Mutations at the interface of a minibinder and a CZB domain-containing protein

The target is a CZB domain-containing protein from Phaeobacter.

Target sequence: MSVAAIQDEISEAIKAHSTWKLHLRTGTISGRLETPSRDICCDDKCKFGQWLHSPSTEAGMAGDANYVRAKKLHSEFHQFAGAIAQKIERGDLDAAKHDLDLGKPFDEKTKELTKHMMVWRKSLQ

Starting binder sequence: SLKKKLFEIFKKYKDPEKRVKGLYDYLEEKTDLDFDEIIDTLYRFFQEIVGEEHREFYLEELEKEVENQ

The predicted pose of the binder on its target:
């Protein structure tokens, strides 16, 4: 995979995961999610996760510190997102809204992930 | 006063789609905010500015705008 293709994958991931935070927020208002929490919690079902966990990516990037850190932060993002999605699905909307407040662990994890991905993308130049 | 500038842009248009796009474009072009920070800023802005009955609508318009980015 070319450097440009990796940078594009990272750029799409930044947009997708920030947008997912917005989707969860609107889900707390509507009480509905289009994706079930059992899929949201899994870090290998989204497009970026499928790329991160592919055998070719693992083989090519196993020693890359930015890749290793991105995998860790991405897994943690999905753990938080899945837990919030579960609260939405069972109608625990006030608890889900609380978890989604600015400065809470999920918001901080999302920022940590997206800022790391921007650093990683820049490092490939 | 970023909030004041955002409110000026919001009032400039009547069409919700144009309101959201104008707000997004301003933040992207005139601030150093990244994609996540722009979304969070507009999320907070709509919570403060629009009544509860219209918040879902503006957040949905924001979803549409960011999906096009």
């Amino acid at each position: 995979m070319s450097v440009a293709a990796i940078q594009d994958e990272i750029s799409e991931a930044i947009k997708a995961h920030s947008t997912w935070k917005l989707h969860l927020r609107t889900g707390t208002i509507s009480g509905r999610l289009e994706t079930p929490s059992r899929d949201i919690c899994c870090d290998d079902k989204c497009k970026f996760g499928q790329w991160l966990h592919s055998p070719s990516t693992e083989a090519g990037m196993a020693g890359d510190a930015n890749y290793v850190r991105a995998k860790k932060l991405h897994s943690e993002f999905h753990q938080f997102a899945g837990a919030i999605a579960q609260k939405i699905e069972r109608g625990d909307l006030d608890a889900a809204k609380h978890d989604l407040d600015l400065g809470k662990p999920f918001d901080e994890k999302t920022k940590e992930l997206t800022k790391h991905m921007m650093v990683w993308r820049k490092s490939l130049q | 006063s970023l909030k004041k500038k955002l409110f000026e842009i919001f009032k400039k248009y009547k069409d919700p789609e144009k309101r959201v796009k104008g707000l997004y474009d301003y933040l992207e072009e005139k601030t150093d905010l990244d994609f996540d920070e722009i979304i969070d800023t507009l999320y907070r802005f709509f919570q403060e500015i629009v009544g509860e009955e219209h918040r879902e609508f503006y957040l949905e318009e924001l979803e549409k705008e960011v999906e096009n980015q």

All structures and binding outcomes described here come from computation, not from experiment.

1. The first variant combines I9V in the binder's helix 1 with D36Y and D40E in helix 3, and predicted binding is greatly reduced. In the starting design, binder Asp36 hydrogen-bonds to target Ser18, both aspartates form salt bridges with target Lys21 and Lys111, and Asp40 also pairs with target Arg25. Binder Ile9 makes no steady contact. The variant cannot be placed reliably on the target, so disruption of these charge pairs is only a plausible cause. The starting design is kept.

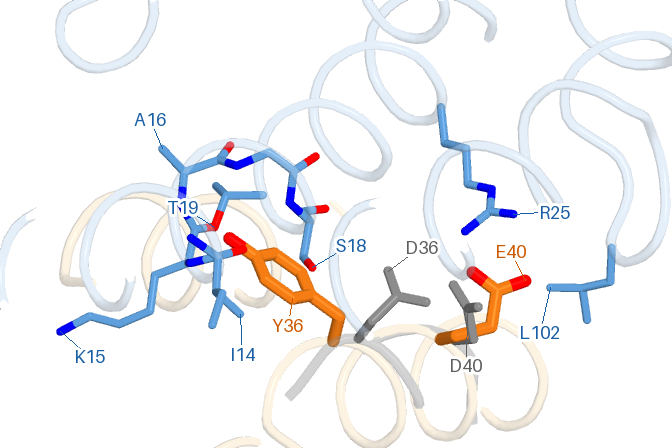
D36Y and D40E, overlaid on the earlier pose near target Ser18 and Arg25, with old side chains in gray, new ones in orange and target residues in blue. Dashes in these pictures mark polar contacts in a single prediction; the discussion ignores those that don't recur across predictions.

2. I39V and R44Q in helix 3, with L59Y in helix 4, are expected to hurt considerably. Binder Ile39 rests against target Ser18 and Leu22, whereas the shorter valine holds neither, and Gln44 only grazes target Leu102, where the arginine packs. Position 59 shifts from target Thr26 to Ile29, and binder Glu63 also loses its packing against Thr26. The fit seems to loosen along both helices, and the mutations are dropped.

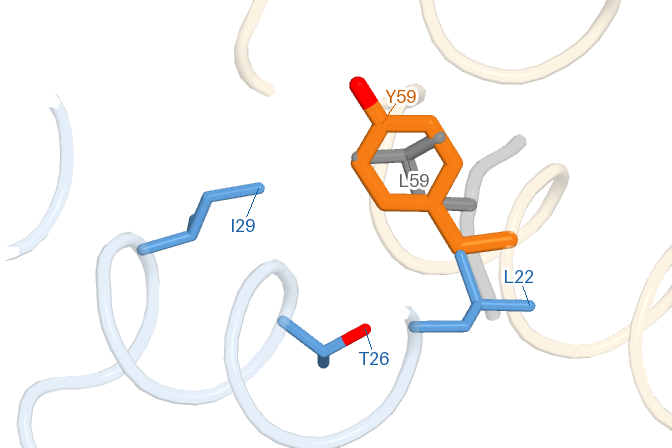
L59Y beside target Leu22, Thr26 and Ile29.

3. With I39F and Y43H in helix 3 and E63D in helix 4, predicted affinity decreases sharply. Originally, binder Ile39 and Glu63 both touch target Leu22, Glu63 hydrogen-bonds to target His23 and Thr26, and binder Tyr43 lies against target Arg25. Phenylalanine may crowd its site and aspartate may fall short of its partners, but there is no dependable model of the complex to show either. The starting design stays.

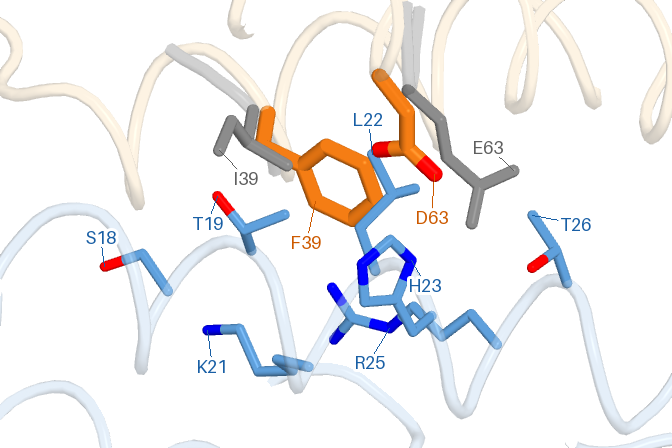
E63D and I39F, overlaid on the earlier pose near target Ser18, Leu22, His23 and Thr26.

4. R44S and L59K together are predicted to impair binding severely, and neither is kept. They replace side chains that pack against target Leu102 and Thr26, respectively, and the variant finds no well-defined binding position. Lysine may be costly because it brings a charge close to the nonpolar target residues Leu22 and Ile29, although its effect cannot be separated from that of the serine.

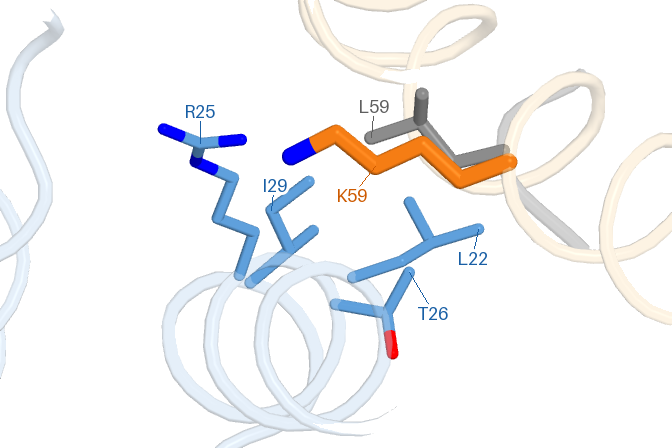
L59K, overlaid on the earlier pose among target Leu22, Arg25, Thr26 and Ile29.

5. Pairing E37K in helix 3 with L59I greatly reduces predicted binding. Binder Glu37 forms a salt bridge with target Lys115, which a lysine would tend to repel. Isoleucine is as nonpolar as the leucine that meets target Thr26, but it branches nearer the backbone and suits a helix less well. Either mutation could be responsible, since the variant's placement is uncertain, and both are discarded.

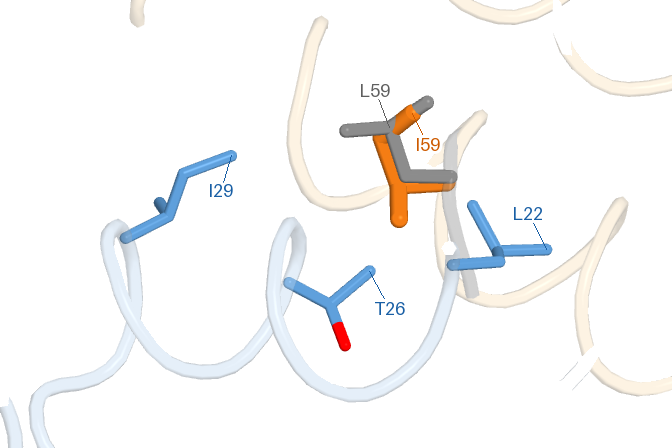
L59I, overlaid on the earlier pose beside target Leu22, Thr26 and Ile29.

6. Y43E alone causes a large decrease in predicted affinity. The binder's tyrosine lies against target Arg25, and although glutamate could in principle pair with that arginine, no convincing complex emerges. The site probably needs the broad nonpolar face of a ring more than an opposite charge. The starting sequence remains the best design so far.

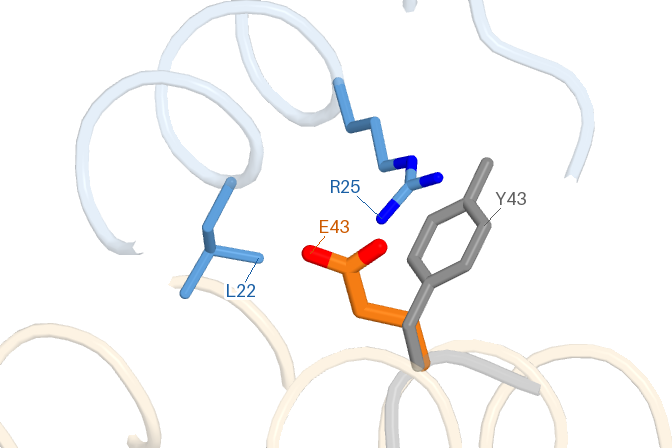
Y43E, overlaid on the earlier pose next to target Leu22 and Arg25.

7. Y43F and L59A together are predicted to improve binding. Where tyrosine meets only target Arg25, Phe43 also reaches target Leu22 and Ile29, and Ala59 still touches target Thr26. Binder Glu56 gains contact with target Ser30 and a salt bridge to target Arg32, and binder Val66 meets target Thr19, although binder Asp34 loses its bridge to target Lys115. Removing the hydroxyl and trimming the leucine may let the helices settle more closely, but neither mutation can be credited alone. This variant becomes the best design so far.

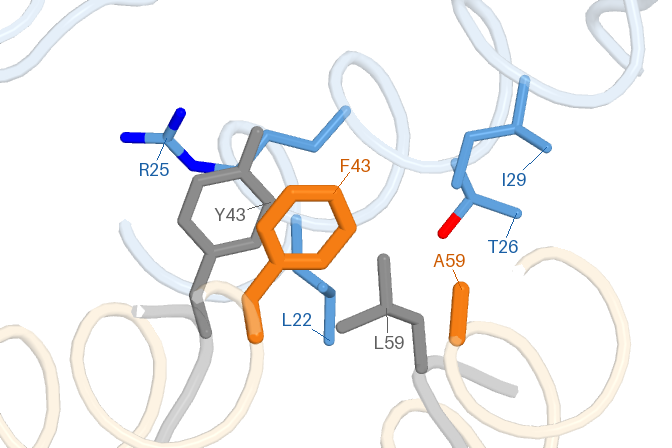
Y43F and L59A with target Leu22, Arg25, Thr26 and Ile29.

8. The single mutation I39K is expected to hurt badly and is not carried forward. The binder's isoleucine packs against target Ser18 and Leu22, and with lysine there the model gives no trustworthy arrangement. A likely reason is the cost of burying a charge against a leucine, on a target helix that already bears the positive Lys21 and Arg25.

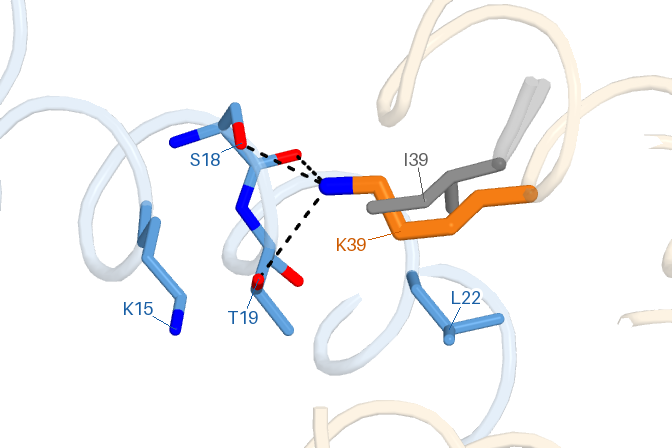
I39K near target Lys15, Ser18, Thr19 and Leu22.

9. With E63L alone, predicted affinity increases. Binder Glu63 packs against target Leu22, His23 and Thr26 and hydrogen-bonds to the histidine and threonine, while leucine keeps only the packing against Leu22 and His23. Giving up hydrogen bonds can be favorable, because a carboxylate must shed water to enter an interface and its new bonds may not repay that cost. Leucine probably covers this patch more cheaply, and it joins the best design so far.

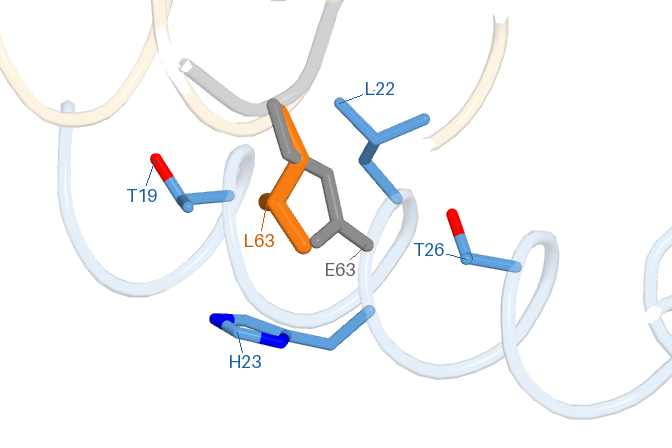
E63L facing target Thr19, Leu22, His23 and Thr26.

10. H54G and A59L, both in helix 4, strongly reduce predicted binding. The restored leucine touches target Leu22 instead of Thr26, while binder Phe43 loses Leu22 and binder Ile39 loses target Ser18. Binder Asp40 gives up its salt bridge to target Arg25, and new bridges to target Lys111 and Lys115 do not compensate. The larger side chain seems to displace its neighbor from Leu22. Position 54 has no steady target contact in either form, but glycine could also weaken the helix. Neither mutation is kept.

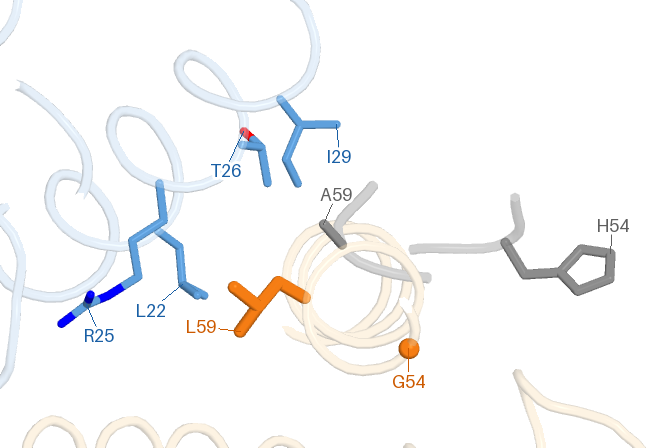
A59L and H54G, with target Leu22, Arg25, Thr26 and Ile29.

11. I9V, D36Y and R44D are together expected to help. Binder Asp36 pairs with target Lys21 but sits near the like charge of target Asp107. Tyrosine instead hydrogen-bonds to Asp107 and packs against target Ser18, Lys21, Thr110 and Lys111. Binder Arg44, by now only brushing target Leu102, gives way to an aspartate that bridges to target Arg25, while Val9 makes no steady contact. Binder Asp40 shifts its packing from target Leu102 to Lys21, and binder Ile39 loses target Ser18. All three mutations enter the best design so far. I9V and D36Y also appear in variant 1, so the loss there may reflect D40E or the different surrounding sequence.

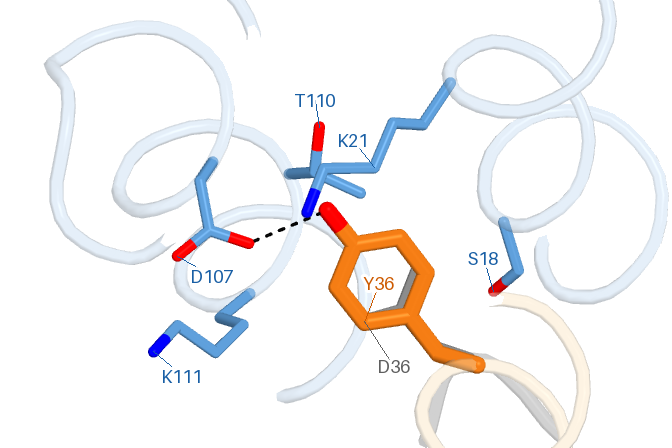
D36Y among target Ser18, Lys21, Asp107, Thr110 and Lys111.

12. After F35Y and D44F in helix 3, predicted affinity decreases steeply. Binder Phe35 lies against target Lys15 and Ser18, and Asp44 pairs with target Arg25, but neither replacement keeps a steady contact. The added hydroxyl may not fit at position 35, and phenylalanine at 44 cannot form a salt bridge. Their separate costs are unknown, and both are set aside.

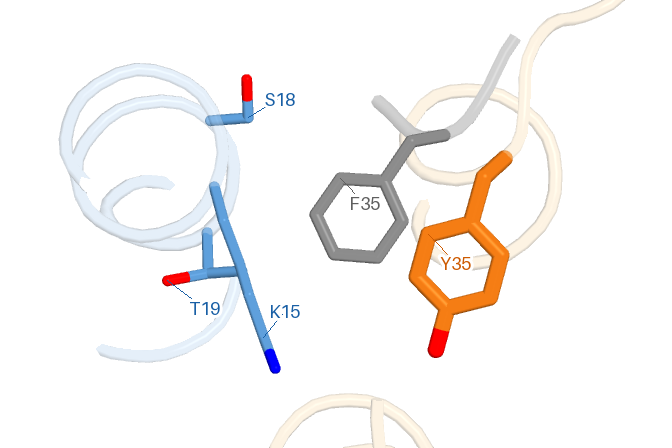
F35Y beside target Lys15, Ser18 and Thr19.

13. R55K in helix 4 leaves predicted binding essentially unchanged. Arginine and lysine alike only skim target Ile29, so exchanging one long positive side chain for another at the edge of the interface probably alters little. The best design so far keeps Arg55.

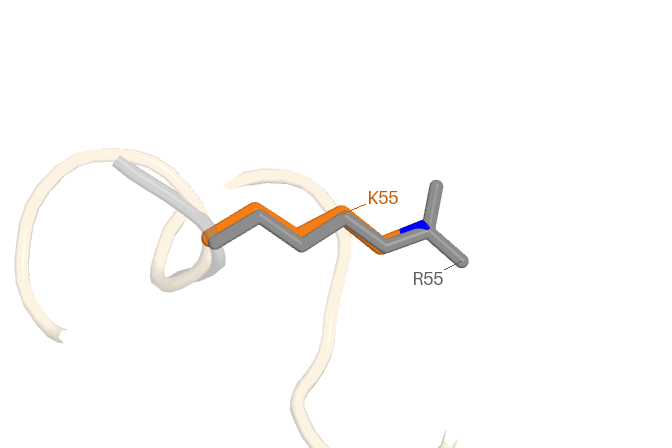
R55K, with no target residue near enough to be drawn.

14. Y36D, with E67L in helix 4, is predicted to impair binding greatly. Aspartate recovers the salt bridge to target Lys21, but it gives up the ring's broad packing and again lies near target Asp107. Binder Glu67 hydrogen-bonds to target His23, whereas leucine only grazes target Thr19. Renewed contacts of binder Ile39 with target Ser18 and binder Asp40 with target Leu102 do not make up the difference. Both mutations may contribute, and neither is retained.

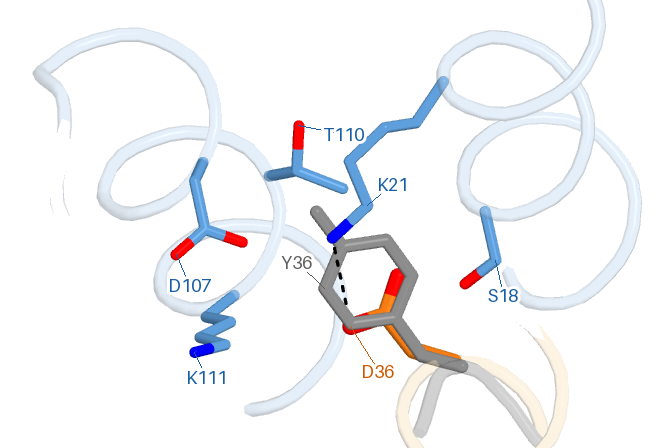
Y36D among target Ser18, Lys21, Asp107, Thr110 and Lys111.

15. Combining D40A with E56L in helix 4 leaves predicted binding much reduced. Binder Asp40 bridges to target Lys21 and Arg25, while alanine scarcely reaches Arg25. Leu56 preserves the glutamate's packing against target Ile29 and Ser30 but cannot pair with target Arg32. The lost salt bridges appear to outweigh any relief from removing a negative charge near target Asp107, and both acidic residues stay.

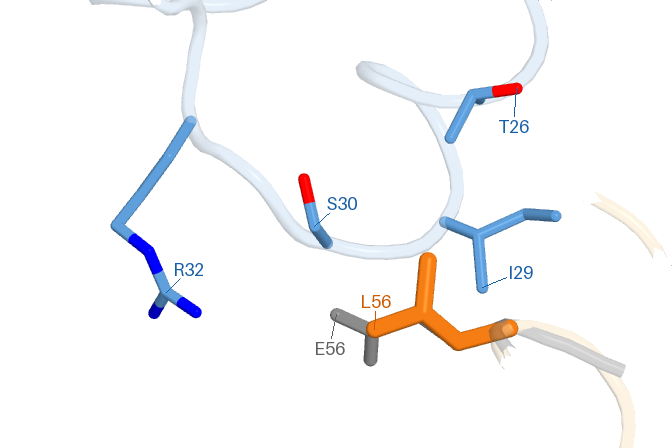
E56L near target Thr26, Ile29, Ser30 and Arg32.

16. D44M and L63Q are expected to hurt substantially. Met44 rests against target Arg25 without the salt bridge, and Gln63 keeps target Leu22 but trades packing against His23 for a hydrogen bond to Thr26. Binder Asp40, Phe43 and Gln47 gain packing against target Arg25, Thr26 and Ile29, respectively, while binder Phe35 leaves target Lys15 and Ser18 and binder Tyr36 leaves target Lys21. The binder may be tilting toward one end of the site at the other's expense. The variant is dropped.

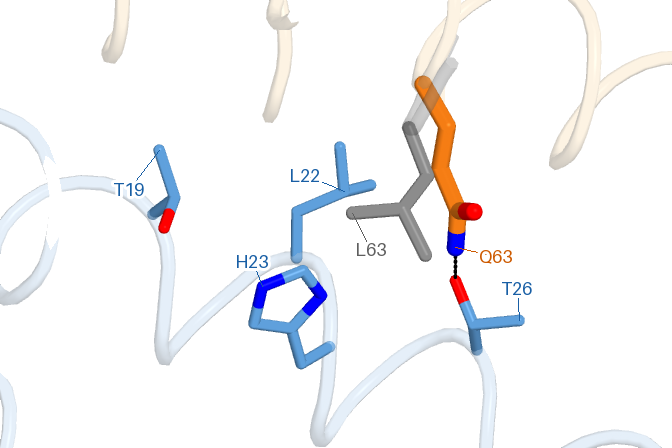
L63Q facing target Thr19, Leu22, His23 and Thr26.

17. With I39K, F43K and L63Y, predicted affinity decreases greatly, and the best design so far stands. The replaced binder residues all pack around target Leu22, and the variant has no reliable bound arrangement. The lysines probably bring unwelcome charge to this nonpolar patch beside target Arg25. Because I39K is already damaging alone in variant 8, little can be concluded about the other mutations.

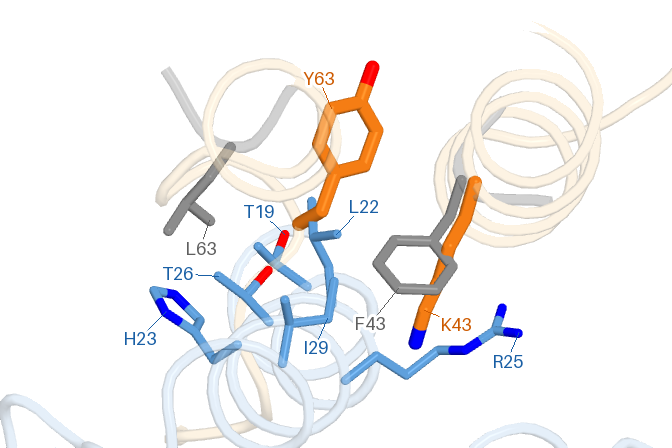
F43K and L63Y, overlaid on the earlier pose near target Leu22, His23, Arg25 and Ile29.

The best design overall is variant 11, which carries I9V, D36Y, Y43F, R44D, L59A and E63L. Its predicted binding is greatly improved over the start, and its interface is modelled with confidence.

Final binder sequence: SLKKKLFEVFKKYKDPEKRVKGLYDYLEEKTDLDFYEIIDTLFDFFQEIVGEEHREFYAEELLKEVENQ

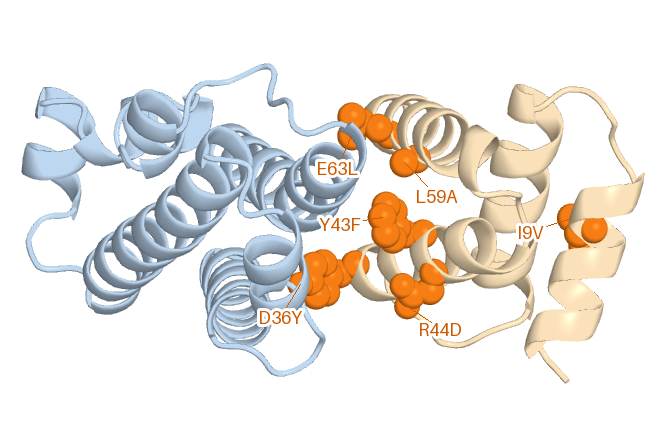
The final complex, with the target in pale blue, the binder in pale orange and side chains that differ from the start as orange spheres.

The predictions favor a binder whose helices 3 and 4 surround target Leu22 with nonpolar side chains, here Ile39, Phe43, Leu62, Leu63 and Val66. A small residue at binder position 59, against target Thr26, appears to leave room for this cluster. Aromatic rings suit the start of helix 3, where binder Phe35 covers target Lys15 and Ser18, and binder Tyr36 packs against target Lys21, Thr110 and Lys111 while hydrogen-bonding to Asp107.

Around this core, the predictions favor acidic binder residues: Asp40 for target Lys21 and Arg25, Asp44 for target Arg25, Glu56 for target Arg32 and Glu67 for target His23. These preferences, like those at binder positions 35, 36 and 59, rest on combined mutations. Single mutations give the clearest guidance, which is to avoid lysine at 39 and glutamate at 43, and to prefer leucine to glutamate at 63. More tentatively, the predictions also disfavor bulk at 59, a hydroxyl on the ring at 35 and nonpolar replacements for the surrounding acids.